The nanobody covers a mostly helical patch on a SPOR domain-containing protein from Candidatus Schekmanbacteria. One helix supplies much of this surface, mixing charged side chains with threonines and a methionine, and neighbouring loops form its edges. The structures and outcomes here all come from computed models of the interface, and none has been measured in a laboratory.

Target sequence: MKNSYYTVKVAIFTISKFADSQYESLKKKGYDVYIETVGGFGRKKSYTVGVGEFKSKVEAEKIAETIRTMERLKAEVIDIRF

Starting nanobody: QVQLQESGGGLVQAGGSLRLSCAVSGIRLIASDVYWYRQAPGKQRELVAIILSGGMIGYADSAKGRFTISRDNTKNTVYLQMDNLKPEDTAVYYCNAVDGDDEYWGQGTQVTVSS

A model of the two together, with the target as the first chain:
Amino acid sequence: MKNSYYTVKVAIFTISKFADSQYESLKKKGYDVYIETVGGFGRKKSYTVGVGEFKSKVEAEKIAETIRTMERLKAEVIDIRF
Amino acid sequence: QVQLQESGGGLVQAGGSLRLSCAVSGIRLIASDVYWYRQAPGKQRELVAIILSGGMIGYADSAKGRFTISRDNTKNTVYLQMDNLKPEDTAVYYCNAVDGDDEYWGQGTQVTVSS
């Protein structure tokens, strides 16, 4: 069986402070938010703000709809395989 | 067997109030995320309010300041208090519950706001 889960990607920043700001805003509202640091070659980094870890695509899509509607942010459900 | 039953709709004058109820059976509401949607004639269904199992509450811009969602876990019921109603609030209101992969819908209750 596949090892996988769904998450909701909200934003990608190149400046850590902006990712931290969005994280704090969403966390204060009760979202299960996280920041993932993704480095390219060398030291160039980006910061992905995401919400949740879901076994269910249905649950993830509902949270994405919530974020789009209530927070007026982009939200995309991502299937994470490992 | 899971059932969601909305009630409390009706005809009301603009500026008035209604309280919608969503009575849930067959699952425990405390472990479910509950959403209120509405659909006006000729329009797409839109999300109005949410109350998540963890207690997080949210509202669409059209509902903020006028609608209040709440949950009574002992009665397994979610409420939508709607105040200062406007003609554009006229719609069928649906409750929707999500418990993992399982999604459940009520039959809807009509709300009609006259000018």

Residues are numbered sequentially along each chain, without an antibody numbering scheme. At the start, the binder's Y35, Y37, N96, V98 and E103 surround target K62, while its L47 and I50 rest against target M70. At the edges, binder M56 lies on target K29, G30 and Y31, binder D61 pairs with target R72, and binder G100 and D101 hydrogen-bond to target S56. Each variant is made from the running best and compared with it.

## Variant 1: G54N

G54N, in CDR2, is predicted to be beneficial. The glycine has no steady contact with the target, and the asparagine only grazes target G30, so the contacts do not explain the gain. N54 is carried forward.

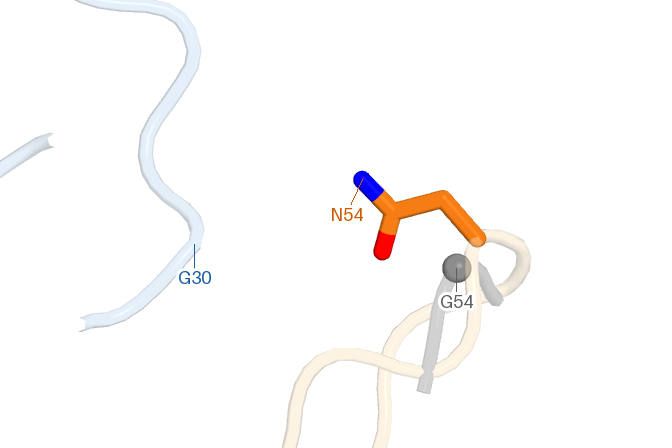
G54N beside target G30, with the old side chain in gray, the new one in orange and target residues in blue. In every panel, a dashed line is a polar contact in that particular model; the discussion ignores those that don't recur across predictions.

## Variant 2: M56I, G100Y and D101T

Together, M56I in CDR2 and G100Y and D101T in CDR3 are predicted to be strongly deleterious. The original residues hold two edges of the patch, with M56 against target G30 and Y31, and G100 and D101 bonded to target S56. The variant has no reliable modelled pose, and the loss cannot be assigned to one substitution.

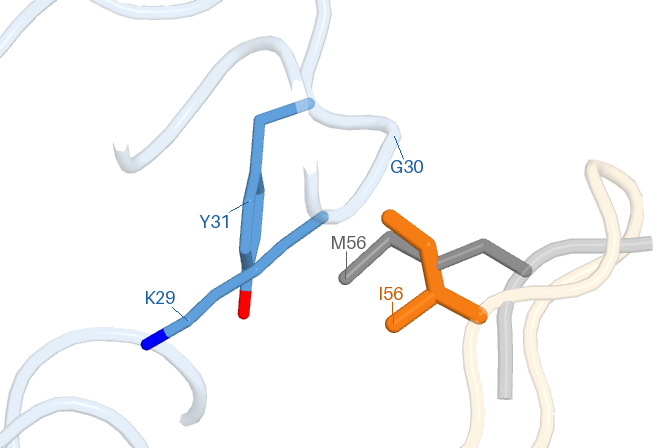
M56I with target K29, G30 and Y31.

## Variant 3: Y35W

The predicted effect of Y35W, in CDR1, is neutral. Tryptophan keeps the tyrosine's packing against target K62 and adds a hydrogen bond to target T66, while binder D101 stops packing against target S56. The gain and loss may offset each other. Y35 stays.

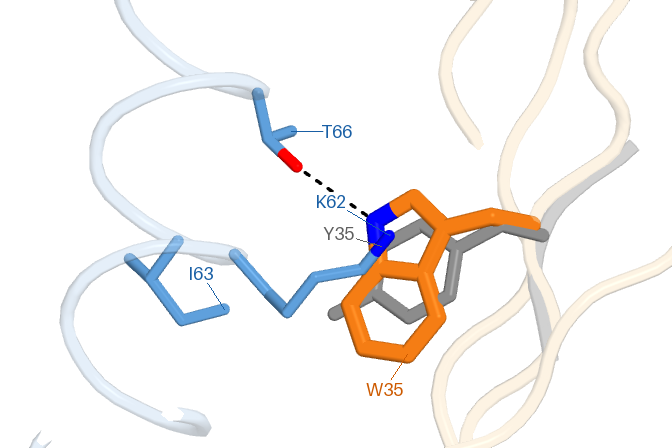
Y35W with target K62, I63 and T66.

## Variant 4: G58Y

With G58Y, in CDR2, the modelled interaction gets much weaker. Glycine only brushes target M70, whereas tyrosine lies against target Y31, T66 and M70 and hydrogen-bonds to the backbone of target K29. However, binder M56 loses its contact with target Y31. The rigid ring may crowd its neighbour, and added contacts evidently do not guarantee a better prediction.

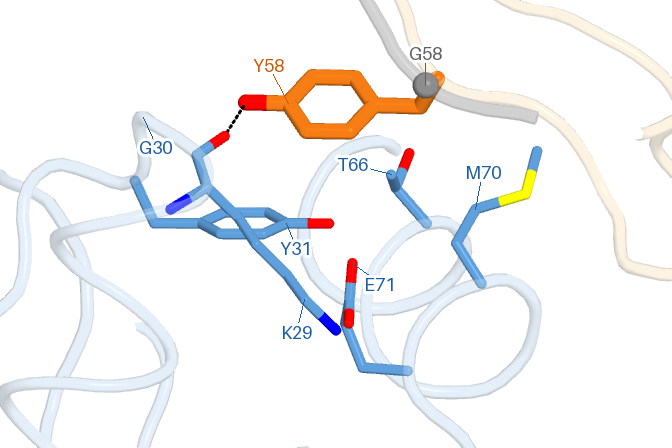
G58Y with target K29, G30, Y31, T66, M70 and E71.

## Variant 5: G100N

G100N, in CDR3, has a negative predicted effect. Both residues hydrogen-bond to target S56 through their backbone, so the contacts offer no explanation. Glycine can adopt backbone angles that are costly for other residues, and this loop may depend on that freedom.

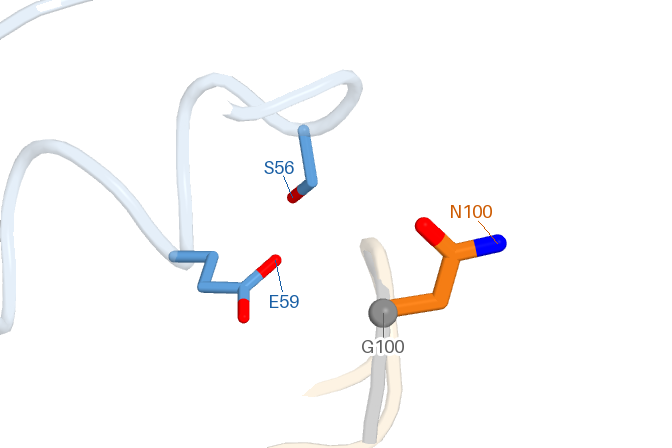
G100N with target S56 and E59.

## Variant 6: D101F

The modelled interaction weakens with D101F, also in CDR3. Aspartate both touches target S56 and hydrogen-bonds to it. Phenylalanine lies against target K55 and S56 but has no polar group to make that bond, and the extra packing probably fails to compensate.

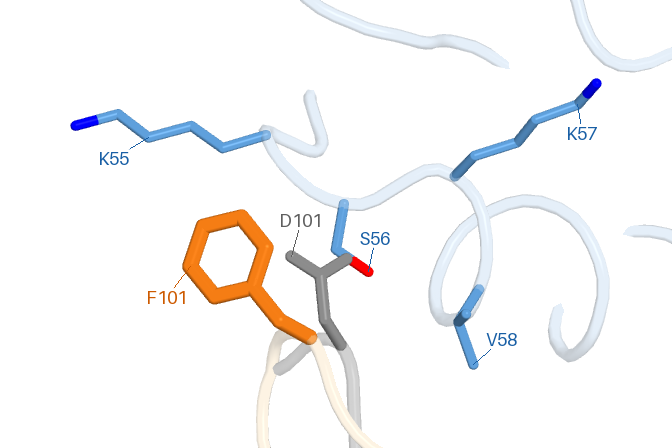
D101F with target K55, S56, K57 and V58.

## Variant 7: G58R

G58R is predicted to be beneficial. Where glycine scarcely reaches target M70, arginine packs against target K29 and M70 and forms a salt bridge with target E71. That pairing seems to outweigh both the nearby positive charge of K29 and the loss of binder I50's contact with M70. Unlike tyrosine, arginine offers a flexible chain with a charged tip, which may suit this mixed surface. R58 joins the running best.

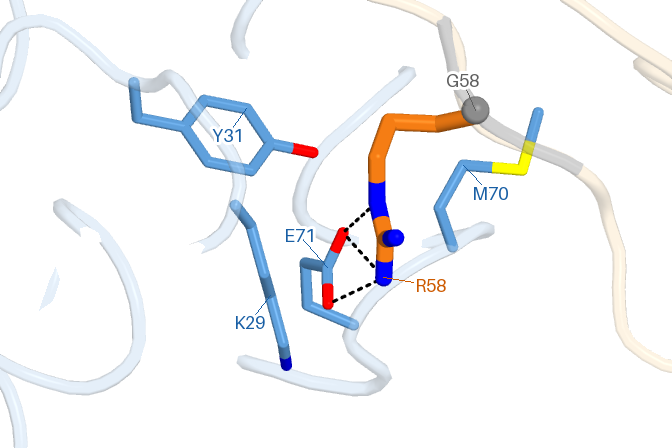
G58R with target K29, Y31, M70 and E71.

## Variant 8: R58E

For R58E, the predicted effect is strongly negative. The arginine that pairs with target E71 is gone, and no dependable pose emerges. Glutamate might be expected to suit target K29, but the result suggests that the charge of E71 matters more here. R58 stays.

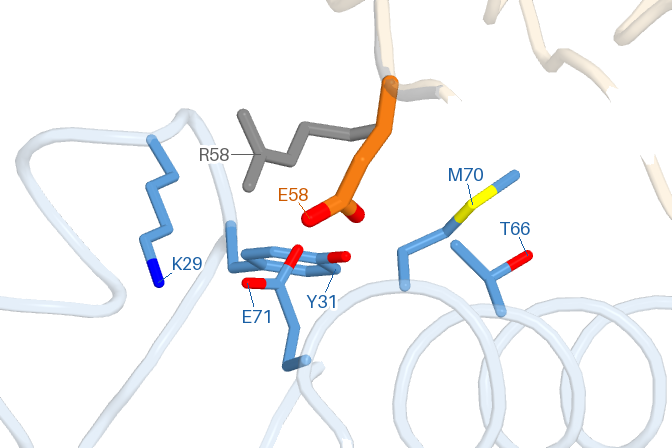
R58E laid onto the earlier design's pose, with target K29, Y31, T66, M70 and E71.

## Variant 9: Y59L

Y59L, in CDR2, is predicted to be neutral. Either side chain makes only glancing contact with target M70, which suggests a peripheral position. Binder A60 comes to rest against M70 without a clear benefit, and Y59 is retained.

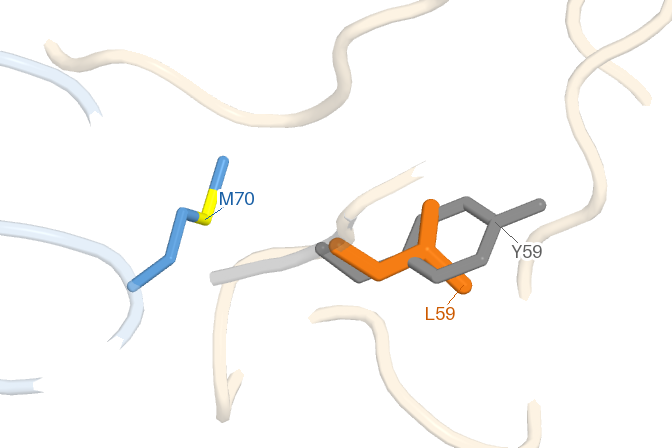
Y59L beside target M70.

## Variant 10: Y35W

Y35W, now alongside R58, leaves the modelled interaction about as strong as before. Tryptophan again preserves packing against target K62 and adds a hydrogen bond to target T66. Elsewhere, binder G100 gains a backbone hydrogen bond to target E59, binder D33 is no longer close to E59, and binder L47 loses contact with T66. The substitution is not kept.

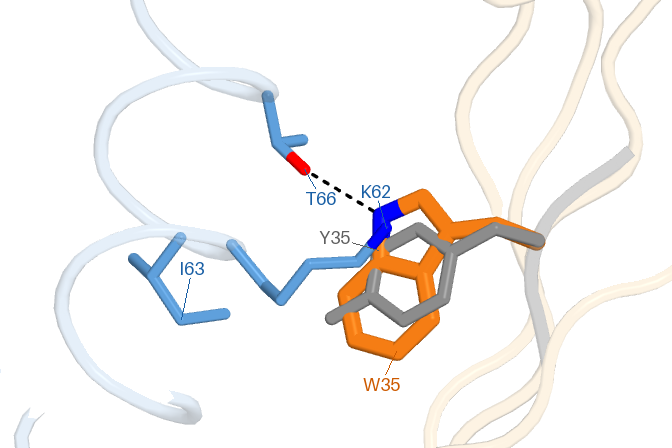
Y35W with target K62, I63 and T66.

## Variant 11: I30S

The predicted effect of I30S, in CDR1, is neutral. Neither isoleucine nor serine contacts the target steadily, which probably explains why their different chemistry matters so little. The running best is unchanged.

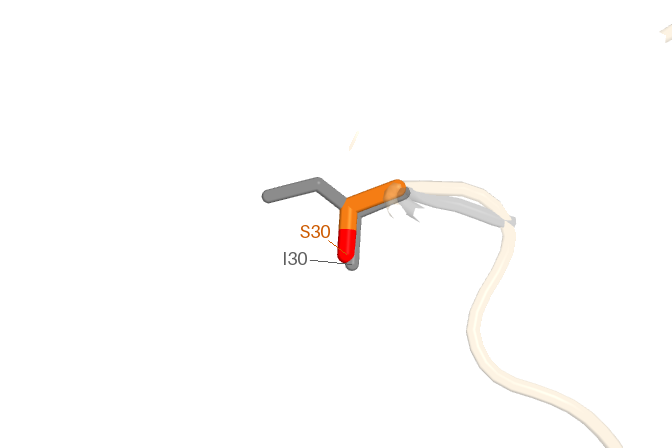
I30S, with no target residue close enough to be drawn.

## Variant 12: Y35H, V98I and D101I

Combining Y35H in CDR1 with V98I and D101I in CDR3 makes the modelled interaction far weaker. Beforehand, Y35 and V98 both press against target K62, and D101 hydrogen-bonds to target S56. Isoleucine cannot make that side-chain bond, but with several changes and no trustworthy pose, the cause remains open.

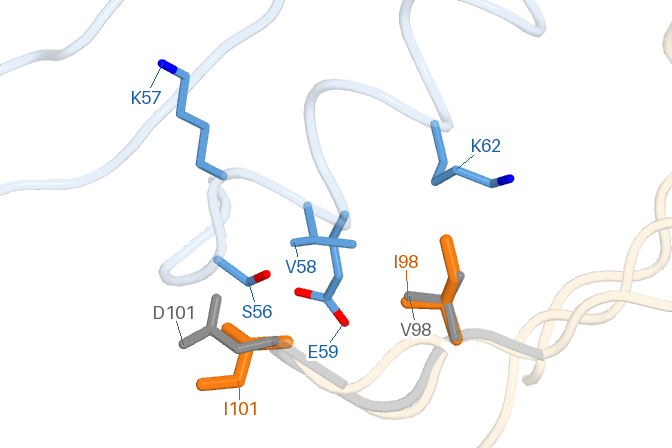
D101I and V98I laid onto the earlier design's pose, with target S56, K57, V58, E59 and K62.

## Variant 13: I30S, D33G and Y35W

The CDR1 combination of I30S, D33G and Y35W has a positive predicted effect. Position 30 remains out of contact, glycine at 33 removes a negative charge near target E59, and W35 keeps the packing against target K62 while bonding to target T66. Binder L47 loses its packing against T66, as does binder D101 against target S56.

Since I30S and Y35W are each neutral alone, relief of charge repulsion is a plausible contributor. However, D33G is never tested by itself, and D33's separation from E59 in variant 10 brings no gain, so the credit belongs to the combination. All three substitutions are carried forward.

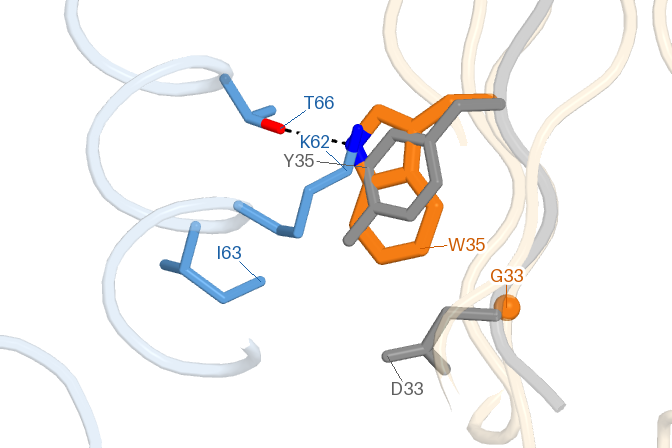
Y35W and D33G with target K62, I63 and T66.

## Variant 14: W35Y, N96Q and E103W

W35Y in CDR1, with N96Q and E103W in CDR3, is predicted to be highly deleterious. Tyrosine still packs against target K62 but gives up the bond to target T66, and glutamine keeps the asparagine's hydrogen bond to K62. At 103, a salt bridge with K62 gives way to packing against target V58.

Binder V98 also loses contact with target V58 and E59, and binder M56 with target K29, although binder D101 again packs against target S56. The lost salt bridge is a reasonable suspect, but no variant isolates it.

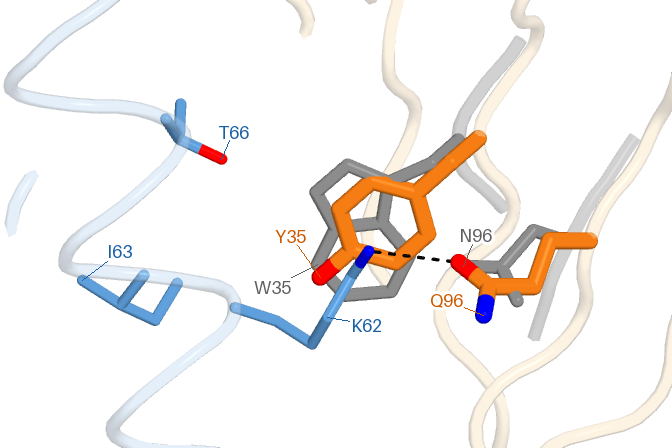
W35Y and N96Q with target K62, I63 and T66.

## Variant 15: I50M, G100Y and D101W

With I50M in CDR2 and G100Y and D101W in CDR3, the predicted effect is large and negative. Methionine keeps the contact with target T66 and adds target M70, while binder M56 loses target K29. Y100 retains the backbone bond to target S56 and packs against target K55 and S56. W101 loses the aspartate's bond to S56 and merely skims target V58. The result agrees with the single substitutions at 100 and 101, though each change's share is unknown.

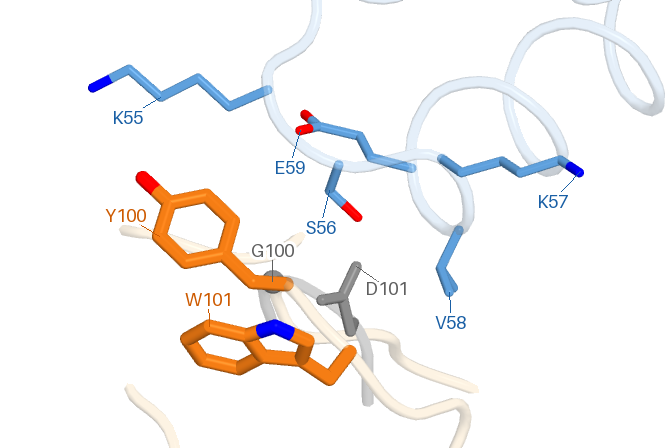
G100Y and D101W with target K55, S56, K57, V58 and E59.

## Variant 16: V98E

V98E, in CDR3, weakens the modelled interaction. Valine fits against target V58, E59 and K62. Glutamate keeps the first two contacts but loses K62 and brings a negative charge close to E59. Repulsion and lost packing probably both contribute, and V98 stays.

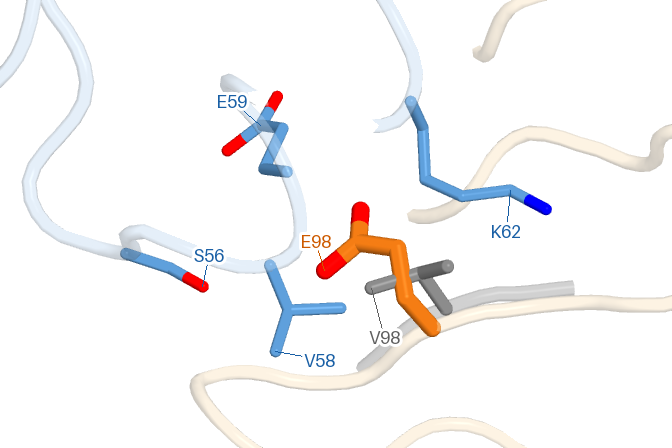
V98E with target S56, V58, E59 and K62.

## What the predictions favor

The overall best is variant 13, which carries I30S, D33G, Y35W, G54N and G58R. Its modelled interaction is much stronger than the starting design's, and its interface is predicted with confidence.

Final nanobody: QVQLQESGGGLVQAGGSLRLSCAVSGIRLSASGVWWYRQAPGKQRELVAIILSNGMIRYADSAKGRFTISRDNTKNTVYLQMDNLKPEDTAVYYCNAVDGDDEYWGQGTQVTVSS

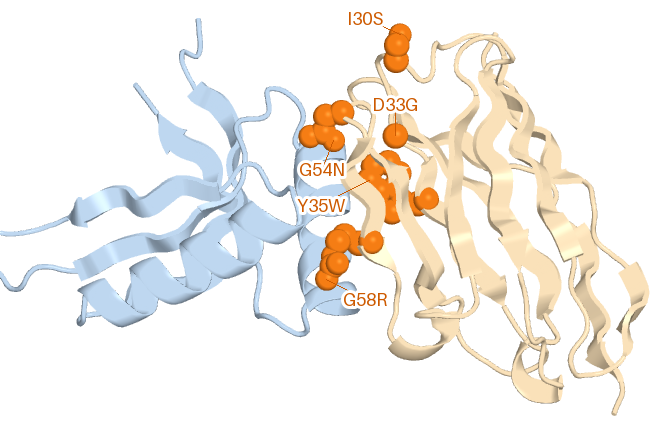
The whole final complex, with the target in pale blue, the binder in pale orange and the side chains that differ from the start as orange spheres.

The modelled interface centres on target K62. The predictions favor surrounding it with an aromatic residue at binder position 35, a small hydrophobic one at 98, hydrogen-bonding partners at 37 and 96, and an acid at 103. Hydrophobic binder residues L47, I50, L52 and M56 cover target T69 and M70, T66, I63, and K29 to Y31, respectively. Several of these binder positions are never varied alone, so their roles rest mainly on the modelled contacts.

At the edges, the predictions favor arginine at binder position 58 facing target E71, and glycine at 100 and aspartate at 101 bonding to target S56. Binder D61 keeps its pairing with target R72, and N54 is preferred to glycine for reasons that remain unclear. The changes to avoid are tyrosine or glutamate at 58, larger residues at 100, a hydrophobic replacement at 101, and negative charge near target E59, at 98 and possibly at 33.